The target is the plasmid stabilization system protein: MVEIIWTELALSDLNDIAEYIALENVVAAKQLVQTVFTKVERLADFPESGRVPPELEHLNYREVVVSPCRVFYKYDDAKVRILFVMRAERDLRRLMLTKQ

The starting binder is a nanobody, numbered sequentially along its chain: QVQLVESGGGMVQPGGSLRLSCAASGFTSRVYMMHWVRRAPGKGPEWVSTIINIGDVTYYADSVKGRFTISRDNAKNTLYLQMNSLKPEDTALYYCAKLLTFRFVTDDTEGYWGQGTQVTVSS

This is the structural model for those sequences.
Amino acid sequence: MVEIIWTELALSDLNDIAEYIALENVVAAKQLVQTVFTKVERLADFPESGRVPPELEHLNYREVVVSPCRVFYKYDDAKVRILFVMRAERDLRRLMLTKQ
Amino acid sequence: QVQLVESGGGMVQPGGSLRLSCAASGFTSRVYMMHWVRRAPGKGPEWVSTIINIGDVTYYADSVKGRFTISRDNAKNTLYLQMNSLKPEDTALYYCAKLLTFRFVTDDTEGYWGQGTQVTVSS
């Protein structure tokens, strides 16, 4: 099994989504966070199980989808790095341009 | 800048209880994971528990599930570990930590670590 390393950005992204949901439904926000961590934990045994995001083809990204979250990671050097999280409706290409 | 100071360790008999505290300061980020990690004599680090600071989502190692409870008090910036039904195998130096990984903790895991507080369970 491989080590999973979160980035500060990915944790902040997840927190922001969860806080937004918690305005309406605290239980759903907690369940989302639990499910994200549970699904990410499976990458320790199956690091290549995430799908390739179509807008990032050939850039060595993979994603795990836990609606409404898309969790983006890379698998390099026997480690999984959780890089950022976004809501599924957001335009990833536009977001990547504004982050750079 | 980040400081983590554990307290509350001691000696107890099997079946006893202790509550560990971790005073935390110096954080500038809004989101973090906080952990308890322990080192038994002659052994490497063992992840015990994690709490996500938002939503109070918690995780436990199988060896402590049902007996230990991680919690935090936002007003005091303090992390707690309530340990019930203690067993001799719980004897260890317990660390509070701010890490970007959990479950998979090694001697090389980077992050912010406290100095540790000793828990000894023996008759």
């Amino acid at each position: 099994m491989v080590e999973i390393i979160w980035t500060e950005l990915a944790l902040s992204d997840l927190n922001d989504i969860a806080e937004y949901i918690a305005l309406e439904n605290v239980v759903a926000a907690k369940q989302l966070v639990q499910t994200v961590f549970t699904k990410v934990e499976r990458l320790a045994d199956f690091p290549e199980s995430g799908r390739v995001p179509p807008e990032l083809e050939h850039l060595n990204y993979r994603e795990v989808v836990v609606s409404p979250c898309r969790v983006f990671y890379k698998y390099d050097d026997a480690k999984v790095r959780i890089l950022f999280v976004m809501r599924a409706e957001r335009d990833l290409r536009r977001l990547m341009l504004t982050k750079q | 800048q980040v400081q983590l100071v554990e307290s509350g360790g001691g000696m107890v008999q099997p079946g006893g209880s202790l509550r560990l505290s971790c005073a935390a300061s110096g954080f500038t980020s809004r989101v973090y994971m906080m952990h308890w990690v322990r080192r038994a004599p002659g052994k490497g680090p063992e992840w015990v528990s994690t709490i996500i600071n938002i939503g109070d989502v918690t995780y436990y190692a199988d060896s402590v599930k049902g007996r230990f409870t991680i919690s935090r008090d936002n007003a005091k910036n303090t992390l707690y570990l309530q340990m019930n039904s203690l067993k001799p195998e719980d004897t260890a130096l317990y660390y509070c930590a701010k890490l970007l990984t959990f479950r998979f903790v090694t001697d090389d895991t980077e992050g912010y670590w406290g100095q540790g507080t000793q828990v000894t369970v023996s008759s």

Every structure here, and every gain, loss or tie in binding, is computed rather than measured.

Binder Arg30 forms a salt bridge with target Glu19, Ile54 rests on target Asn15, and Leu100 lies against target Trp6 and Glu8, with a backbone hydrogen bond to the tryptophan. Compared with the starting design, our reference, does R30S/I54Q/L100Y improve binding? No, predicted binding declines sharply. The variant has no reliable placement on the target, and the three effects cannot be separated.

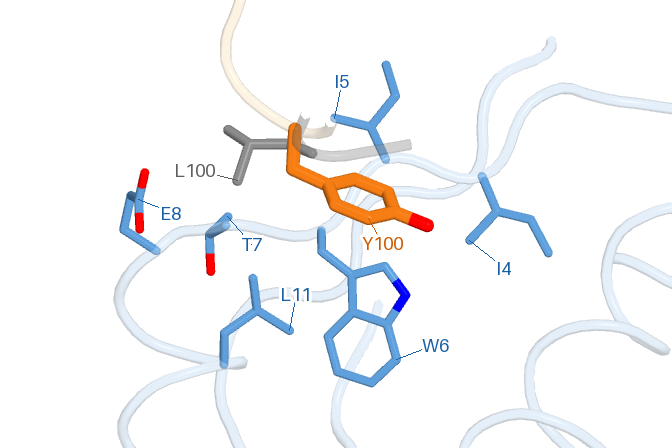
L100Y, laid onto the reference pose near target Trp6 and Glu8, with the old side chain gray, the new one orange and target residues blue. The close-ups each come from a single predicted structure, whose polar contacts are dashed; a bond that most other predictions lack is treated as absent in the text.

What's the verdict on S29F/G55E/F104W, where binder Ser29 and Gly55 graze target Glu8 and Lys30 respectively, and Phe104 meets target Met1 and Glu3? Unfavorable: much weaker predicted binding. The model settles on no convincing complex, so contacts cannot tell us why.

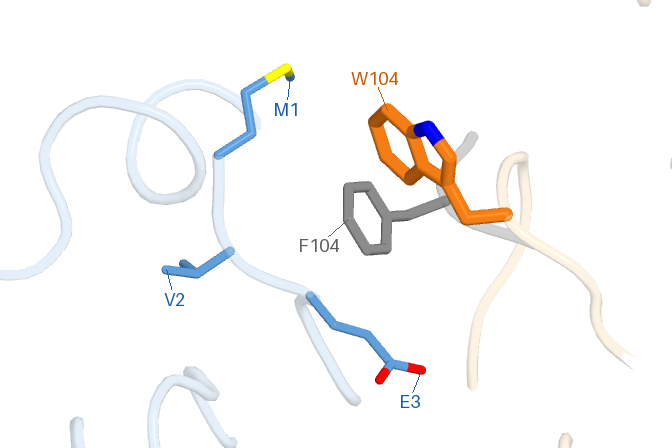
F104W beside target Met1, Val2 and Glu3.

R30K/I54H/V57N/L100R revisits the binder's contacts with target Glu19, Asn15, Trp6 and Glu8, and also replaces Val57, which sits against target Lys30, Val33 and Gln34. Any binding penalty? Yes, a large predicted one, with no dependable pose. Three hydrophobic side chains turn polar or charged, which may spoil their packing.

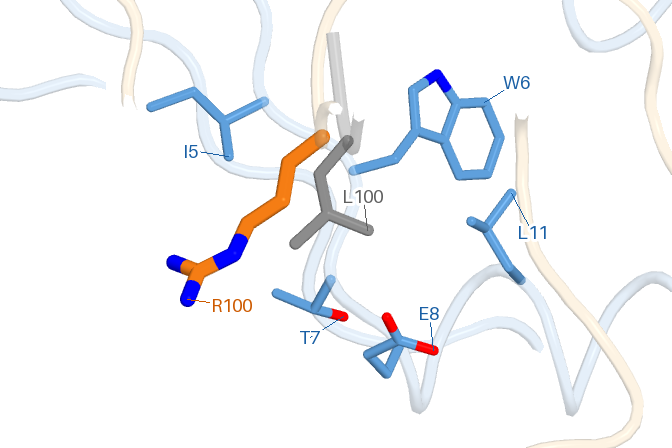
L100R near target Trp6, Glu8 and Leu11.

Binder Val31, Met33 and Ile54 together cover target Trp6, Leu11, Ser12, Asn15 and Phe37, while Phe102 meets target Phe37 and Glu41. Does V31N/M33Y/I54Y/F102R make a weaker binder? Yes, a far weaker one is predicted, and its position is uncertain. Extra polarity against a largely hydrophobic patch is a plausible cause.

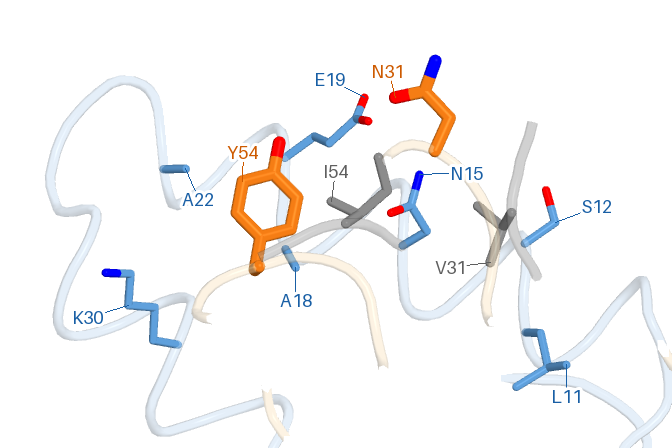
I54Y and V31N near target Leu11, Ser12 and Asn15.

Binder Val31 touches target Leu11, Ser12 and Asn15, Ile52 leans on target Phe37, and Lys98 pairs with target Glu8. Does V31Y/I52V/K98V improve on the reference? No, predicted binding falls steeply, and no clear pose emerges. Valine cannot keep the lysine's salt bridge, though the other substitutions may matter too.

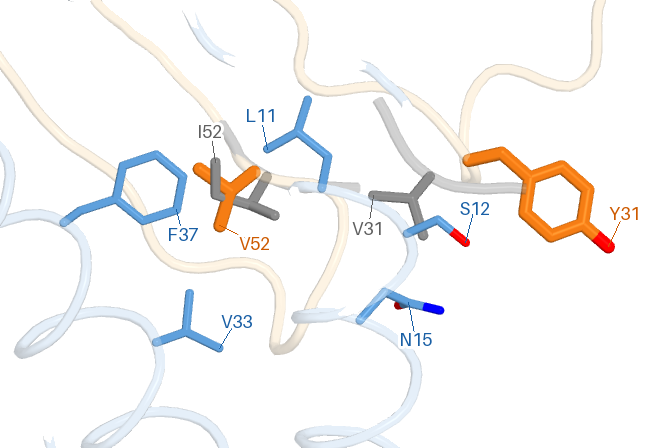
V31Y and I52V, laid onto the reference pose near target Leu11, Asn15 and Phe37.

V31N/Y59I/L100G/T101Y changes binder Val31 and Leu100 again, along with Tyr59, which contacts target Phe37, and Thr101, which hydrogen-bonds to the backbone of target Ile4. What's the verdict? Unfavorable: much weaker computed binding, without a trustworthy complex. Glycine may loosen the CDR3 loop, but this variant does not isolate its effect.

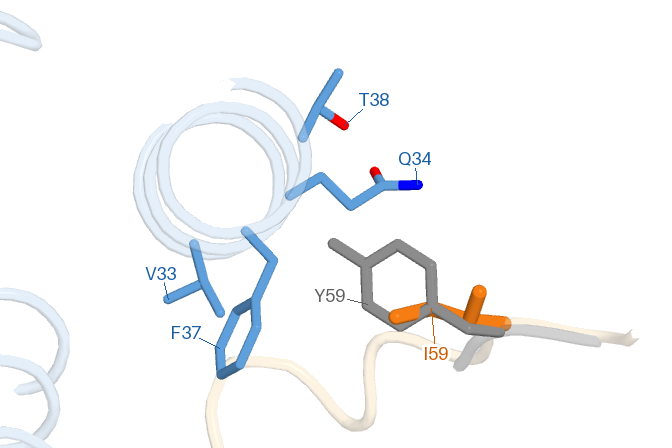
Y59I, laid onto the reference pose near target Gln34 and Phe37.

Any penalty from R30K/M33E/T101N, which alters the bridge to target Glu19, the packing against target Trp6, Leu11 and Phe37, and the bond to target Ile4? Yes, a predicted penalty, and the pose is unresolved. Burying glutamate among hydrophobic residues could be part of the cost.

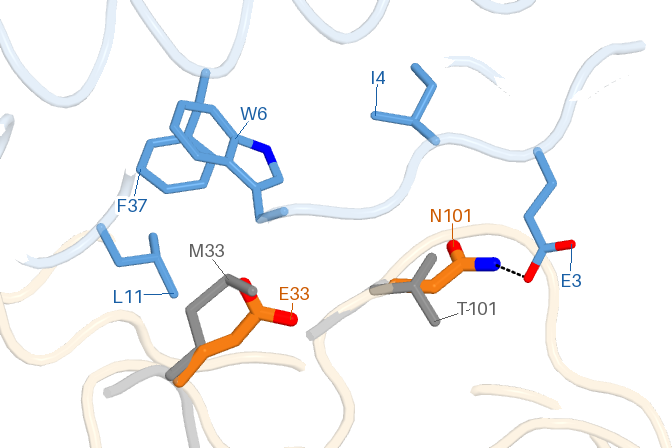
T101N and M33E near target Ile4, Trp6 and Phe37.

Now take T101I alone, at the binder threonine bonded to the backbone of target Ile4. Is this a weaker binder? Yes, far weaker by prediction, with no credible placement. Isoleucine is larger and lacks a hydroxyl, suggesting that this site needs a small side chain, a hydrogen-bonding one, or both.

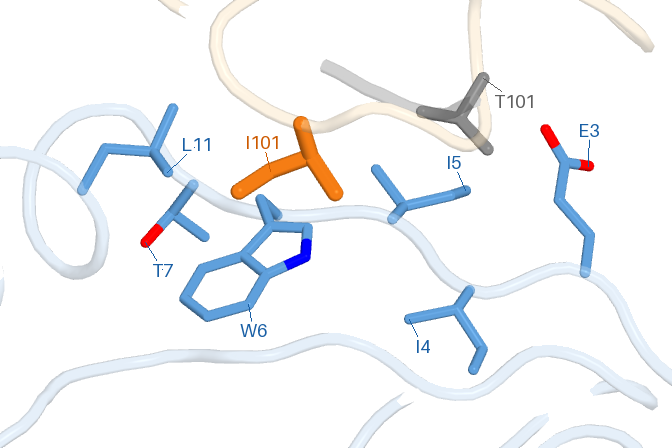
T101I, laid onto the reference pose near target Glu3, Ile4 and Ile5.

Binder Val57 lies on target Lys30, Val33 and Gln34, Thr101 bonds to target Ile4, and Thr106 has no lasting target contact. Does V57A/T101S/T106S improve binding? Yes, predicted binding improves, and this variant becomes the reference. Binder Ser101 hydrogen-bonds to target Glu3, Ala57 only skims target Val33 and Gln34, Ser106 still has no steady partner, and Val31 leaves target Leu11. A smaller residue that keeps the hydroxyl may suit position 101, but the credit belongs to the set.

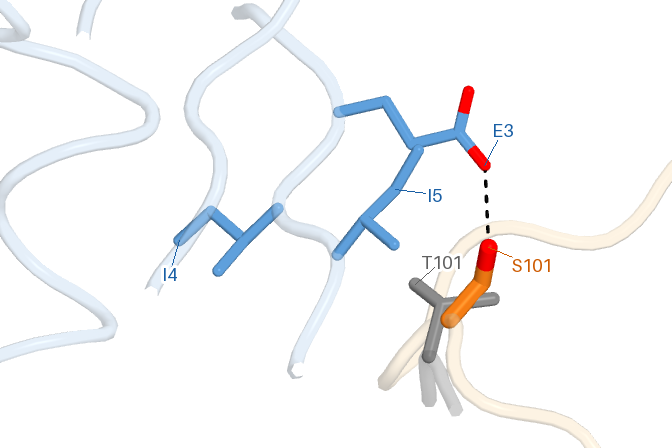
T101S beside target Glu3, Ile4 and Ile5.

What's the verdict on A57F, at the binder alanine that skims target Val33 and Gln34? Indifferent: no real predicted change, so alanine stays. The ring covers target Lys30, Val33 and Gln34, and binder Ser101 settles against target Glu3. However, binder Phe102 loses target Glu41 and Phe104 loses target Met1, so gains and losses may cancel.

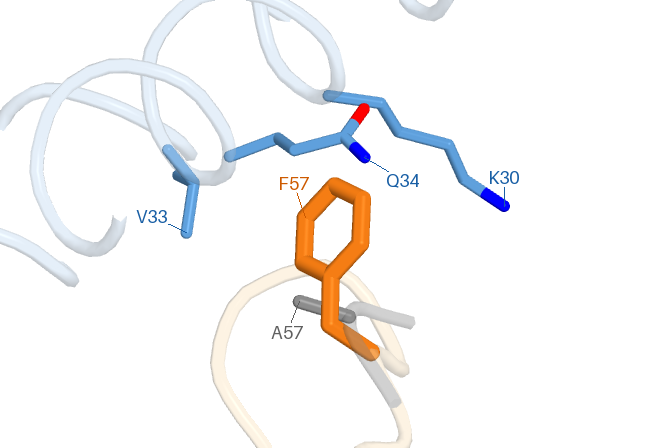
A57F beside target Lys30, Val33 and Gln34.

Binder Arg103 lies against target Glu41 and forms a salt bridge with it. Any penalty from R103I? Yes, a heavy predicted penalty, and no secure pose. Losing the charge pair is the likely reason.

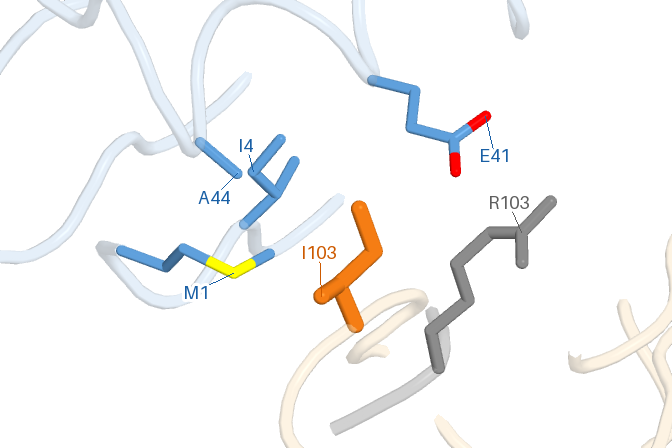
R103I near target Glu41 and Ala44.

In this reference, binder Phe102 also rests on target Glu41. Does F102K weaken binding? Yes, greatly, according to the prediction, which leaves the pose undefined. Lysine might seem a natural partner for glutamate, but with target Phe37 nearby, the site probably prefers a broad hydrophobic ring.

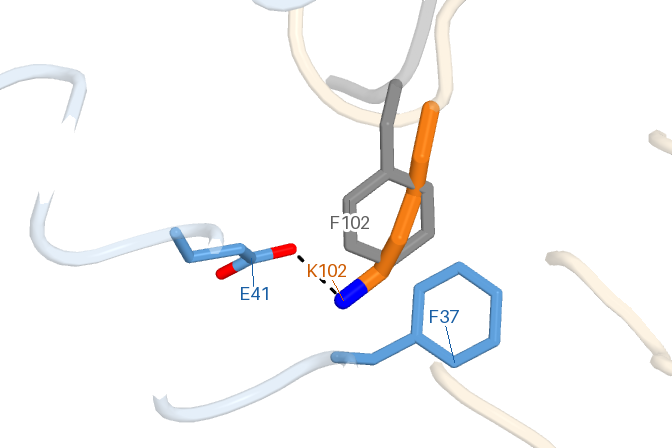
F102K near target Phe37 and Glu41.

I52V trims one carbon from a binder side chain that leans on target Phe37. Does it improve on the reference? No, predicted binding drops sharply. Valine still reaches the same ring, so the contacts do not explain the loss; a less snug fit is one possibility.

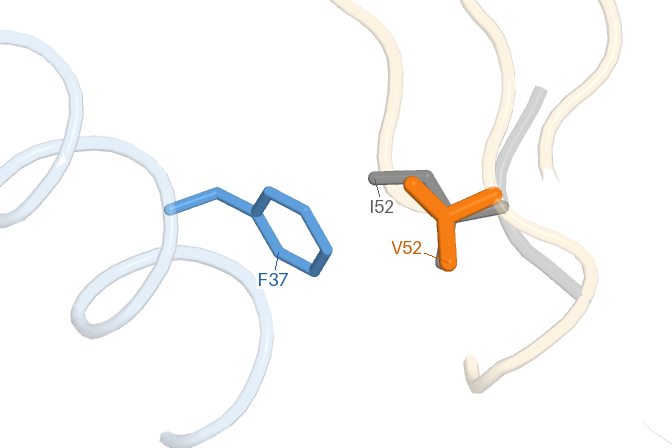
I52V beside target Phe37.

Binder Tyr59 now only brushes target Val33, Gln34, Phe37 and Glu41. What's the verdict on Y59R? Unfavorable: weaker predicted binding. Yet the arginine hydrogen-bonds to target Thr38 and the backbone of Gln34, and both touches and salt-bridges target Glu41, while binder Val31 regains target Leu11. These gains do not explain the outcome. Perhaps stripping water from the charge costs more than the new bonds repay.

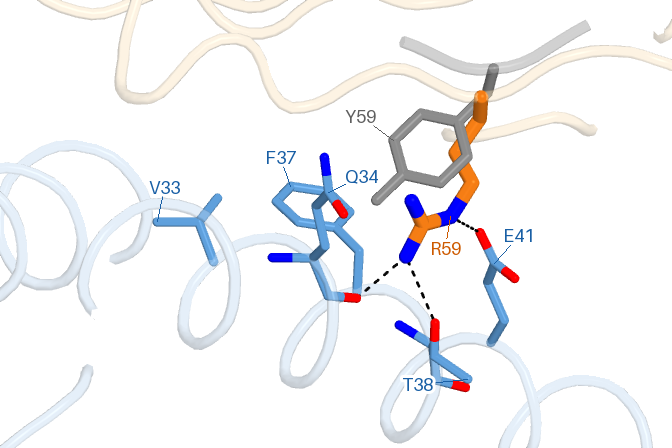
Y59R near target Gln34, Thr38 and Glu41.

Binder Tyr32 covers target Leu11, Ser12 and Asn15, Leu100 bonds to target Trp6 and touches Glu8, and Arg103 pairs with target Glu41. Any penalty from Y32V/L100F/R103N? Yes, a large computed one. Binder Phe100 keeps the leucine's contacts, but Val32 loses target Ser12, Asn103 holds nothing consistently, and Phe104 loses target Met1. The missing salt bridge is a reasonable suspect, given R103I.

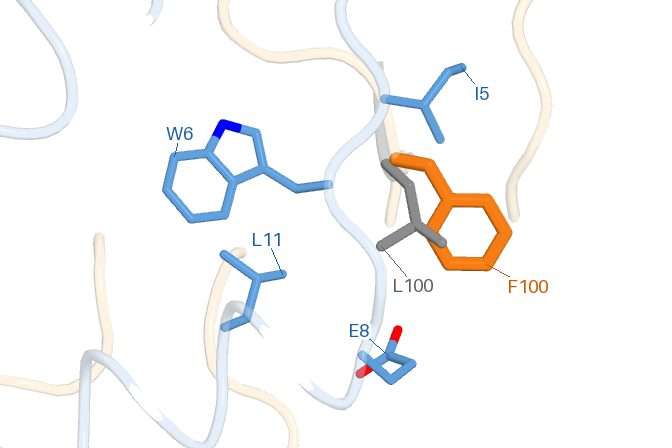
L100F near target Trp6 and Glu8.

Binder Gly55 scarcely reaches target Lys30. Does G55L improve binding? Yes, predicted binding improves, and we have a new reference. Leucine nestles against target Ala22, Ala29 and Lys30, probably covering nonpolar surface that glycine leaves open. Elsewhere, binder Ser29 hydrogen-bonds to target Glu8, and Arg30 trades target Glu19 for a bridge to Asp16 and a hydrogen bond to Ser12. Binder Leu100 and Phe102 lose their packing against target Glu8 and Glu41 respectively.

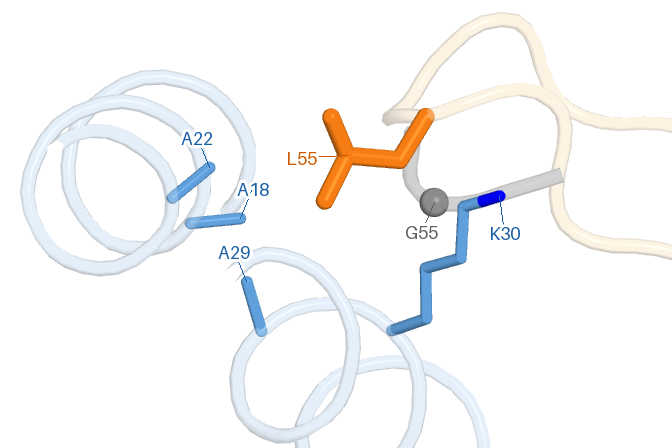
G55L near target Ala22, Ala29 and Lys30.

Binder Asn53 and Ala57 graze target Asn15 and Val33 respectively, Leu100 shares a backbone bond with target Trp6, and Phe104 meets target Met1 and Glu3. What's the verdict on N53L/A57I/L100P/F104W? Favorable: stronger predicted binding, so all four substitutions join the reference. Binder Ile57 lies on target Lys30, Val33 and Gln34, Trp104 touches target Glu3, and Leu53 has no stable partner. Binder Pro100 adds packing against target Ile5 and keeps the backbone bond, presumably through its carbonyl, since proline has no amide hydrogen.

Binder Arg30 switches to target Glu19 and Asn15, Tyr32 gains target Leu11, and Ser29 releases target Glu8. A stiffer CDR3 and fuller packing may both help, though no substitution can claim the gain alone.

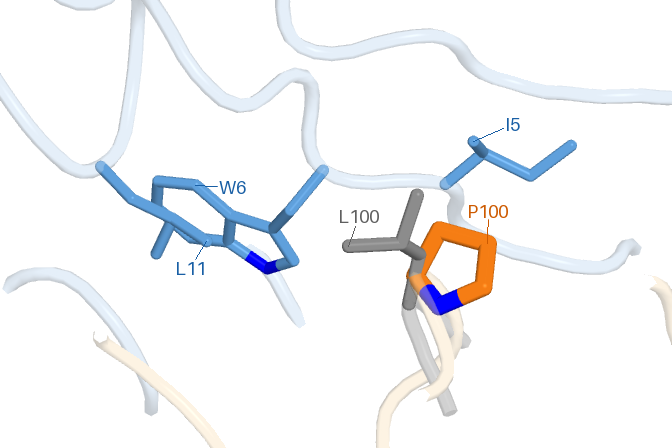
L100P near target Ile5, Trp6 and Leu11.

Binder Leu55 sits on target Ala29 and Lys30, Tyr59 brushes target Gln34 and Phe37, and Pro100 holds target Ile5 and Trp6. Any penalty from L55Y/Y59T/P100I? Yes, a severe predicted one. Binder Tyr55 meets target Ala18 and Lys30, Thr59 loses touch, Ile100 keeps the proline's contacts, and Arg30 loses target Asn15 and Glu19. Binder Ile54 gains target Leu11, while Phe102 gains target Trp6 and a backbone bond to Ile4. The lost polar bonds or a looser loop may outweigh these additions.

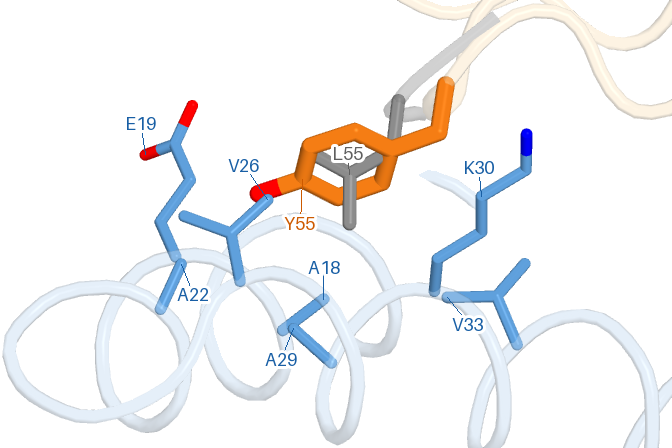
L55Y near target Ala18, Ala29 and Lys30.

The best design overall carries N53L/G55L/V57I/L100P/T101S/F104W/T106S and is predicted to bind far better than the start: QVQLVESGGGMVQPGGSLRLSCAASGFTSRVYMMHWVRRAPGKGPEWVSTIILILDITYYADSVKGRFTISRDNAKNTLYLQMNSLKPEDTALYYCAKLPSFRWVSDDTEGYWGQGTQVTVSS

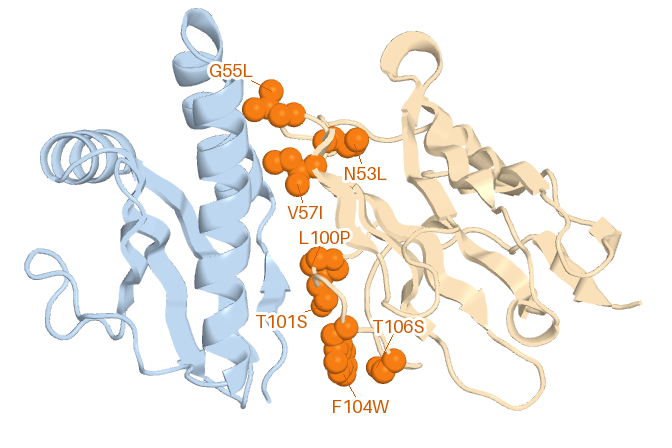
The final complex, with the target pale blue, the binder pale orange and side chains that differ from the start as orange spheres.

So what does this target want from a binder? Along its helices, the predictions favor hydrophobic CDR2 side chains: Ile52 on target Phe37, Ile54 on target Leu14 and Asn15, and Leu55 on target Ala29 and Lys30. Single substitutions support isoleucine over valine at 52 and leucine over glycine at 55. Binder position 57 ends as isoleucine but seems tolerant of size.

Along the target's strand, they favor a backbone bond from binder position 100 to target Trp6, which proline preserves, followed by a small hydroxyl-bearing residue at 101 and an aromatic ring at 102 facing target Phe37 and Glu41. The best design also keeps binder Tyr32 and Met33 for packing, and Arg30 and Lys98 opposite target Glu19 and Glu8, though none is tested alone.

The predictions argue against isoleucine at binder position 101, lysine at 102 and arginine at 59, even though the last two offer a positive charge near target Glu41. They also favor keeping binder Arg103, although its salt bridge is not among the final model's contacts.